# Substitutions in an antibody Fv against Maintenance system killer protein

The target is Maintenance system killer protein: MQRTAYHINEVLKLLDKAKDDGATVNMKAWTQDGQTIDYTGWLVRGGSWRGGFHRLVNPANGEVRTVPDIFIFNFLGKPVYL

The starting Fv, with heavy (HC) and light (LC) chains each numbered sequentially: VH: QVQLQESGPGLVKPSETLSLTCTVSGGSISNSLIIWGWIRQPPGKGLEWIGSIRSDGKSFYNPSLKSRVTISVDTSKNQFSLKMNSMTAADTAVYYCARVGFISELVRGGPEELVYDYWGQGTLVTVSS VL: QSALTQPPSVSGAPGQRVAISCTGSSANIADDIPVHWYQQLPRTAPKLLIYGNNRASSGVPDRFSGSQSGTSASLVITGLQPEDEADYFCQSDDDDLDADVFGTGTKVTVL

A model of the two together, with the target as the first chain:
């Protein structure tokens, strides 16, 4: 049976594991102004100790973004639900 | 427009407990993207983060102060509070409440960052016999 | 605890350029840990000035700019004006302490 969606709590556990492993992610998220950004191939970094966000780094160019967890809408090609 | 206002005593005796309240107006304290903080500034010196709290009650503390600090939130009153035990003269400072929120560029998808975007006016707390 | 290190004061005549350094460690200033700057006018609360190393907050004149390299950040004021006389603080996350960290503060004096 093919997976159809991820719960946000599963996504957050996998992001924390990706940070610990130095692995890249496959996800998309909204910005506050309603645009979308594809973070596929980005690394997970620190700054998440407050909860509710993760900091991501594009290894190709060094761009850094702070992403609210509730704005993540696609993970591993599947929808994210809350 | 969000506004924050500190309230509480301006004078505390040594060894006693400081209790401050921050009242938030022009916005709801219950926003899950917002974090509420306490920062202090001794006269003529720099800023020191005391701690922060989310609307769900999860709190975070400066490790050097953690043993004597409690921050709480009361969503029904739109307030959050600071208690600091065992006050000494070294704790004399202006105490600020502040909001940590996401700031973004509306013209394009620029970086969104967590910043202290609103501050109270500050309240001087003097610890003296 | 740990603070970001800033010079205690800098000064300049109107129209001149001043720079304020902010020095930390790899735990609190790095390519992936942004630095923010706050201006504190006399007897007022701090106000956000620069965020994300180099982006100006709304209403901040373009004579204010910021940068980060290695474990240091810099705030530059070009064309210094009398109203720029204030205290300036850098701020970042410290990933080792799980804490917010402010700089020691720099007083800018306009001669």
């Amino acid at each position: 049976m093919q997976r159809t969606a991820y719960h946000i709590n599963e996504v957050l556990k996998l992001l924390d594991k990706a940070k610990d492993d130095g692995a890249t992610v496959n996800m998309k998220a909204w910005t506050q102004d309603g645009q979308t950004i594809d973070y596929t191939g980005w690394l997970v970094r620190g700054g998440s100790w407050r909860g509710g966000f993760h900091r991501l780094v594009n290894p190709a160019n060094g761009e850094v973004r702070t992403v609210p967890d509730i704005f993540i809408f696609n993970f591993l090609g599947k929808p994210v639900y809350l | 427009q969000v506004q924050l206002q500190e309230s509480g005593p301006g004078l505390v005796k040594p060894s006693e407990t400081l209790s401050l309240t921050c009242t938030v107006s022009g916005g709801s304290i219950s926003n899950s993207l917002i974090i509420w903080g306490w920062i202090r500034q001794p006269p003529g010196k720099g800023l020191e983060w005391i701690g922060s709290i989310r609307s769900d009650g999860k709190s975070f503390y400066n490790p050097s102060l953690k043993s004597r600090v409690t921050i709480s939130v009361d969503t029904s009153k739109n307030q959050f509070s600071l208690k600091m035990n065992s006050m000494t003269a070294a704790d004399t400072a202006v105490y600020y409440c502040a909001r940590v929120g996401f700031i973004s560029e509306l013209v394009r998808g620029g970086p969104e960052e967590l910043v202290y975007d609103y501050w109270g006016q500050g309240t001087l707390v003097t610890v003296s016999s | 605890q740990s603070a970001l290190t800033q010079p205690p004061s800098v000064s300049g005549a109107p129209g001149q350029r001043v720079a304020i350094s902010c020095t930390g460690s790899s735990a609190n200033i790095a390519d992936d840990i942004p630095v923010h700057w706050y201006q504190q006018l006399p007897r007022t609360a701090p106000k956000l000035l620069i965020y994300g190393n180099n982006r100006a907050s709304s209403g901040v004149p373009d004579r204010f700019s910021g940068s980060q390299s290695g474990t240091s950040a810099s705030l530059v004021i070009t064309g210094l004006q009398p109203e720029d006389e204030a205290d300036y603080f850098c701020q970042s996350d410290d990933d080792d302490l799980d804490a917010d960290v402010f700089g020691t503060g720099t007083k800018v004096t306009v001669l």

All structures and effects on binding described here are computed predictions, not measurements.

## 1. HC S32A + HC F60V + HC G109A

This design scores far below the starting Fv, which serves as the first reference. Originally, HC F60 rests against target W49 and R50, the HC G109 backbone hydrogen-bonds to target R65, and HC S32 grazes target I70. The altered Fv cannot be placed reliably on the target. Losing the aromatic ring may matter, but the three effects cannot be separated.

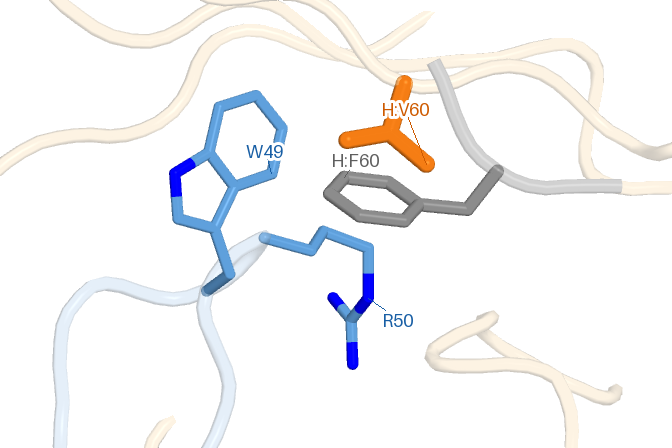
HC F60V beside target W49 and R50, with the old side chain gray, the new one orange and target residues blue. The close-ups each come from a single predicted structure, whose polar contacts are dashed; the discussion ignores those that don't recur across predictions.

## 2. HC L33M

Predicted affinity is essentially unchanged by HC L33M. Leucine lies against target I70 and F71, and methionine also reaches P68. This hydrophobic patch appears to accept either side chain, and leucine stays.

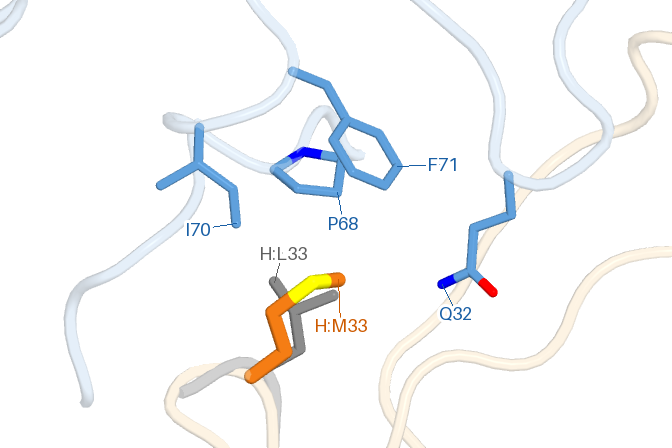
HC L33M with target Q32, P68, I70 and F71.

## 3. HC F102Y

HC F102Y scores about level with the reference and is not kept. In CDR-H3, phenylalanine contacts target F53, T66 and P68. Tyrosine keeps F53 and P68, adds Q32 and F71, and hydrogen-bonds to Q32 and the T66 backbone. The new bonds may only repay the cost of stripping water from polar groups.

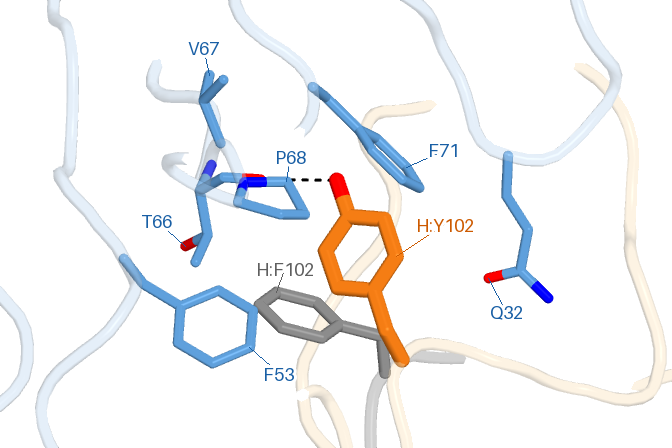
HC F102Y with target Q32, F53, T66, P68 and F71.

## 4. HC F102V + HC E112D + LC A99D

Together these substitutions give a far lower predicted affinity. In the reference, HC F102 covers target F53, T66 and P68, HC E112 hydrogen-bonds to the target Q32 backbone, and LC A99 brushes target W49. The variant has no dependable binding geometry, so neither the shortened side chains nor the added charge can be singled out.

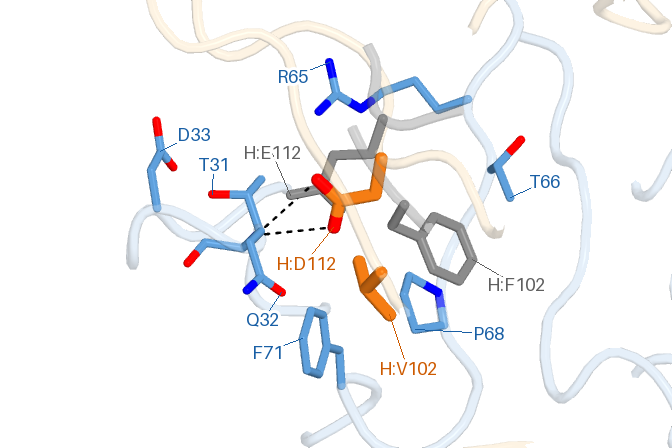
HC E112D and HC F102V near target Q32, R65, T66 and P68.

## 5. HC E112K

The charge reversal HC E112K scores below the reference. Glutamate leans on target Q32 and bonds to its backbone, whereas lysine bonds through its own backbone to target T66. The lost Q32 contacts may explain the drop, and a positive charge near target R65 could contribute.

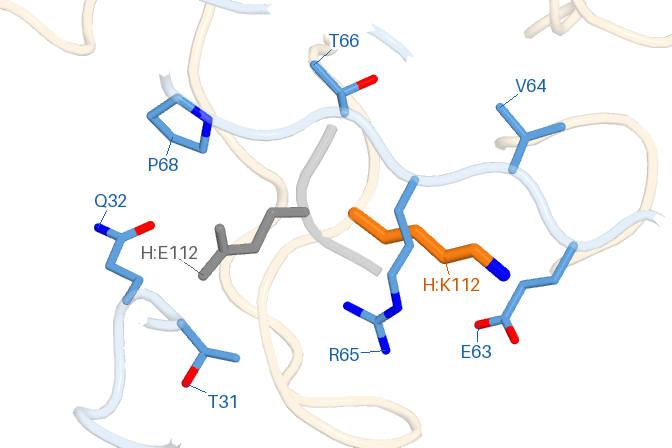
HC E112K with target Q32, R65 and T66.

## 6. HC F102L

With HC F102L, predicted affinity is higher, and this design becomes the reference. Leucine gives up target F53, keeps T66 and P68, and settles against Q32, to which its backbone hydrogen-bonds. Target T66 also gains a backbone-to-backbone bond with HC E112 and contact with HC L114. A somewhat smaller hydrophobic side chain may let the loop seat better.

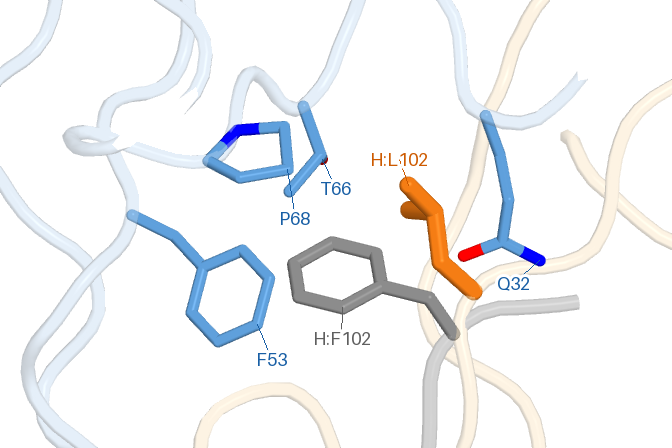
HC F102L with target Q32, F53, T66 and P68.

## 7. HC V100L

HC V100L scores above the reference and is carried forward. Valine in CDR-H3 scarcely reaches target R50, while the longer leucine presses against it. Arginine offers a hydrocarbon stem as well as a charge, which plausibly suits leucine. The gain comes even though HC W49 and LC D100 lose contact with target W49, and HC L102 loses its bond to target Q32.

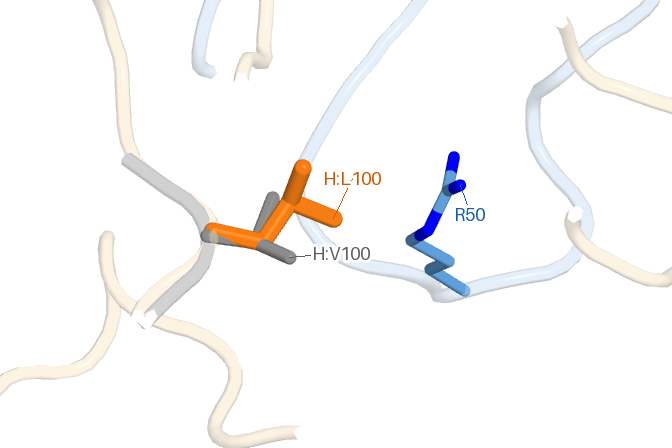
HC V100L beside target R50.

## 8. LC D93W

LC D93W scores far below the reference. The CDR-L3 aspartate touches target W49 and forms salt bridges with R50 and R55. Tryptophan contacts W49 and R50 but offers neither arginine a countercharge, and the HC R54 hydrogen bond shifts from the backbone of target R50 to G51. Bulk seems a poor replacement for charge here.

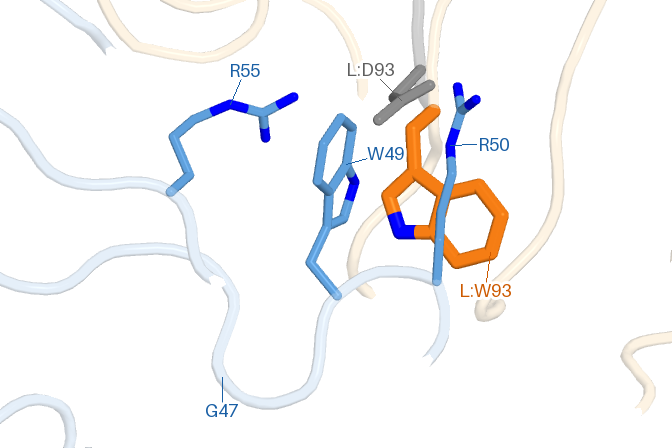
LC D93W with target G47, W49, R50 and R55.

## 9. HC I103D

Predicted affinity is lower with HC I103D. Isoleucine has no persistent target contact, and aspartate only skims target Q32. HC W49 and HC E112 even gain packing, on target W49 and Q32 respectively, so the contacts do not explain the loss.

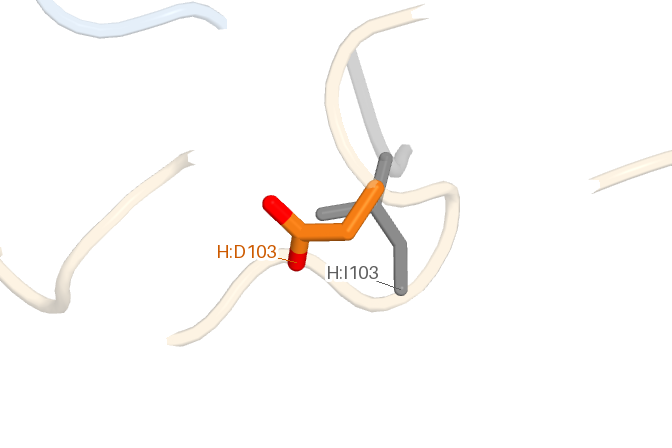
HC I103D, with no target residue close enough to draw.

## 10. HC R54N + HC F60Y + HC E112H

This combination scores below the reference. In CDR-H2, HC N54 preserves the hydrogen bond to the target R50 backbone, and HC Y60 adds another while retaining its packing. HC H112 trades the bond to the target Q32 backbone for one to R65. Meanwhile, target R55 loses its hydrogen bond to LC D32 and salt bridge to LC D95. These losses may outweigh the gains, though no substitution is isolated.

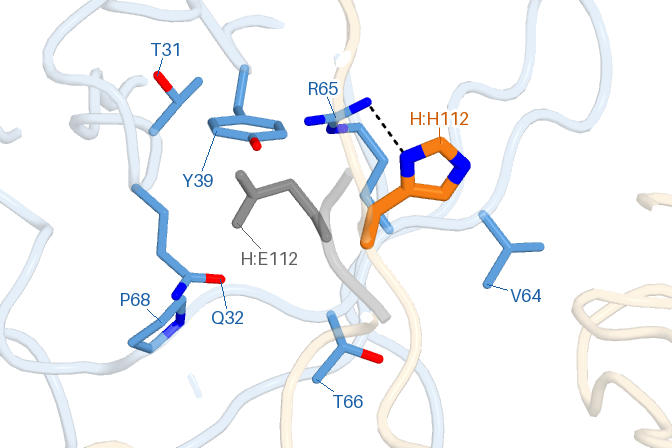
HC E112H with target T31, Q32, R65 and T66.

## 11. HC E105S + LC P34L + LC D100E

Predicted affinity is higher for this design, and all three substitutions enter the reference. LC L34 sits against target V64, which proline only brushed. LC E100 retains the salt bridge to target R50 and, presumably through its extra methylene, also packs against W49 and R50. HC S105 lightly touches target D33, where glutamate had no lasting contact.

Elsewhere, HC R108 meets target Q35, and the HC L102 and HC G109 backbones bond to target Q32 and D33, respectively. The HC E112 bond to target T66 and the LC D93 bridge to target R55 disappear. Better packing and less negative charge near target D33 could both help, but the credit belongs to the set.

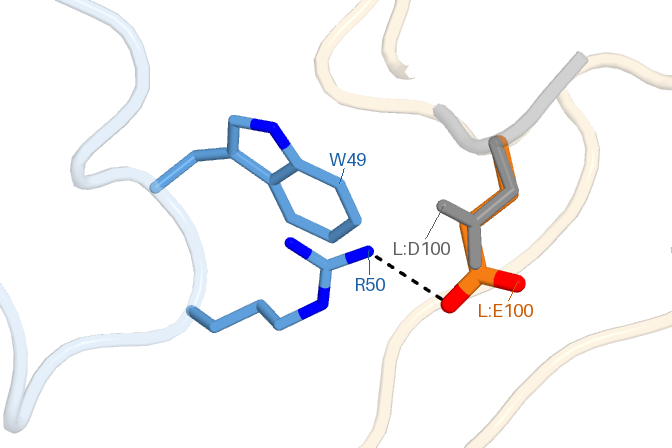
LC D100E with target W49 and R50.

## 12. HC S105R + HC R108K + LC D32A

These substitutions lower the predicted affinity. HC R105 loses serine's faint contact with target D33, while HC K108 still meets target Q35. In CDR-L1, LC A32 keeps its contact with target R45 and backbone bond to R55, but forfeits the R45 salt bridge. That is a plausible cause, although HC L33 also leaves target F53 and HC P111 leaves target R65.

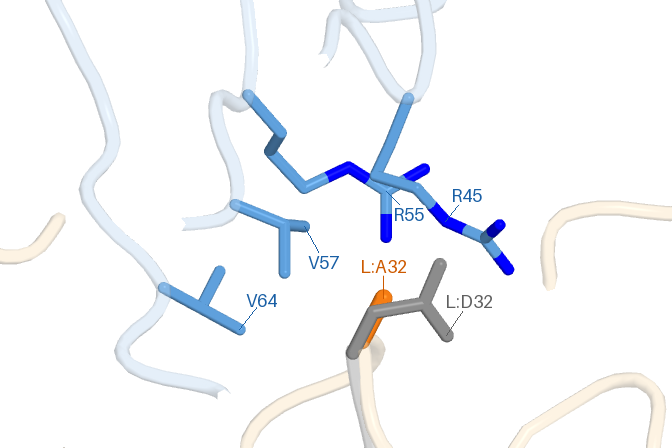
LC D32A with target R45, R55, V57 and V64.

## 13. HC S104V

HC S104V makes no appreciable difference to predicted affinity, so serine remains. Serine grazes target Q32 and D33, and valine only Q32, consistent with a peripheral position that contributes little.

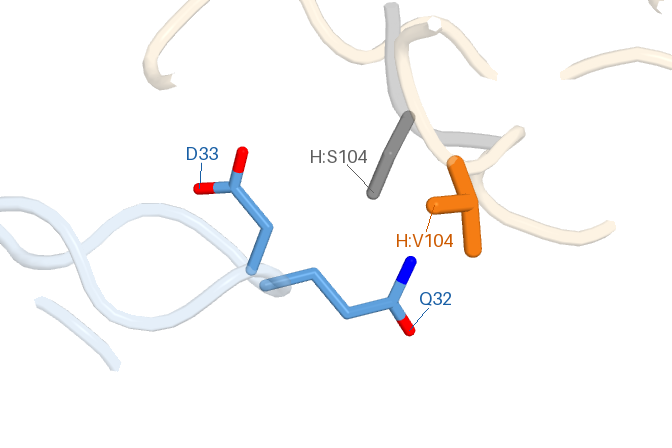
HC S104V near target Q32 and D33.

## 14. HC V107K + HC P111Y + LC L34F

The design scores far below the reference. HC K107 loses valine's slight contact with target D33. HC Y111 contacts target V64 instead of R65, while LC F34 remains on V64. HC G109 also loses its bond to target D33, and HC E112 its packing on target Q32. Crowded rings or a loop loosened by removing proline are possible causes, neither tested alone.

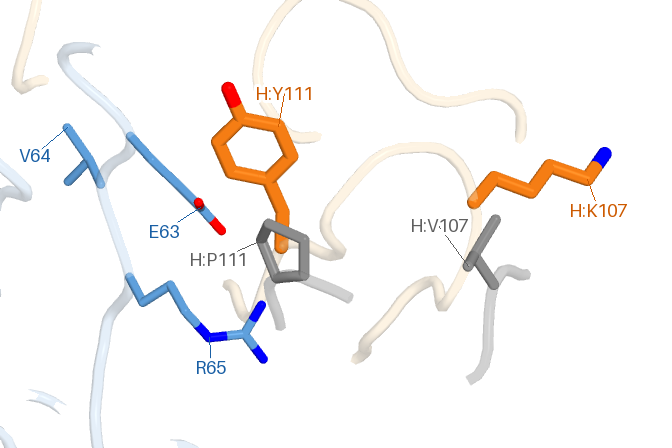
HC P111Y and HC V107K with target E63, V64 and R65.

## 15. HC E112Y

Predicted affinity is lower for HC E112Y. Glutamate contacts target T31 and Q32 and bonds to the Q32 and D33 backbones, despite the like charge of D33. Tyrosine loses the D33 bond but bonds to the T31, Q32 and T66 backbones and extends to P68 and F71. HC L102, however, leaves target Q32 and P68 for F53, suggesting that the ring displaces a useful neighbor.

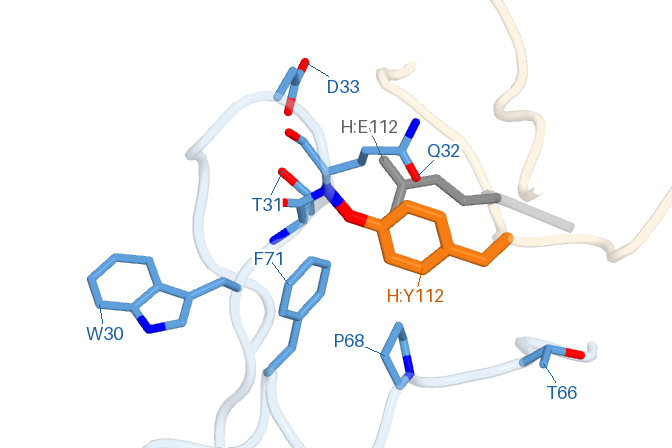
HC E112Y with target T31, Q32, D33, T66, P68 and F71.

## What the target favors

The best design carries HC V100L + HC F102L + HC E105S + LC P34L + LC D100E. It scores far above the starting Fv, with a confidently modelled interface.

Final design: VH: QVQLQESGPGLVKPSETLSLTCTVSGGSISNSLIIWGWIRQPPGKGLEWIGSIRSDGKSFYNPSLKSRVTISVDTSKNQFSLKMNSMTAADTAVYYCARLGLISSLVRGGPEELVYDYWGQGTLVTVSS VL: QSALTQPPSVSGAPGQRVAISCTGSSANIADDILVHWYQQLPRTAPKLLIYGNNRASSGVPDRFSGSQSGTSASLVITGLQPEDEADYFCQSDDDDLDAEVFGTGTKVTVL

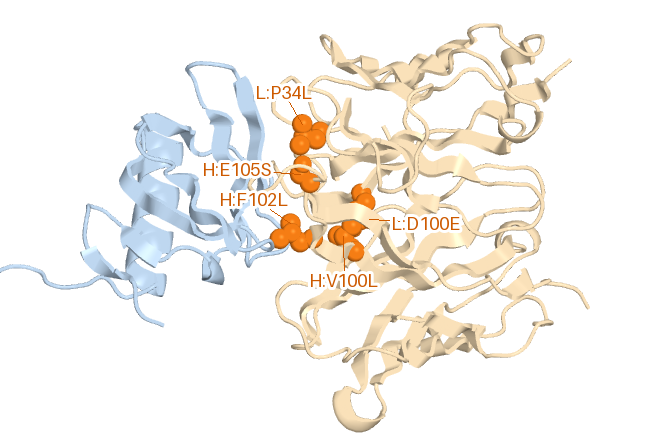
The final complex, with the target pale blue, the binder pale orange and side chains that differ from the start as orange spheres.

The predictions favor acidic light-chain residues facing the target's arginines: LC D32 at R45, LC D93 and LC E100 at R50, and LC D95 at R55. They also favor enclosing target R50 with the hydrophobic HC I35, HC F60 and HC L100, while HC R54 bonds to its backbone.

Medium-sized hydrophobic side chains appear to suit the nonpolar surfaces, with HC L33 on target F53, P68, I70 and F71, HC L102 on target P68, and LC L34 on target V64. CDR-H3 supplies hydrogen bonds to target Q32, D33, R65 and T66, with glutamate preferred over lysine or tyrosine at HC 112.

The predictions argue against replacing the charge at LC 93 with aromatic bulk, or placing aspartate at HC 103. Less certainly, because they were tested only in combinations, shrinking HC F60, neutralizing LC D32 and replacing HC P111 are also best avoided.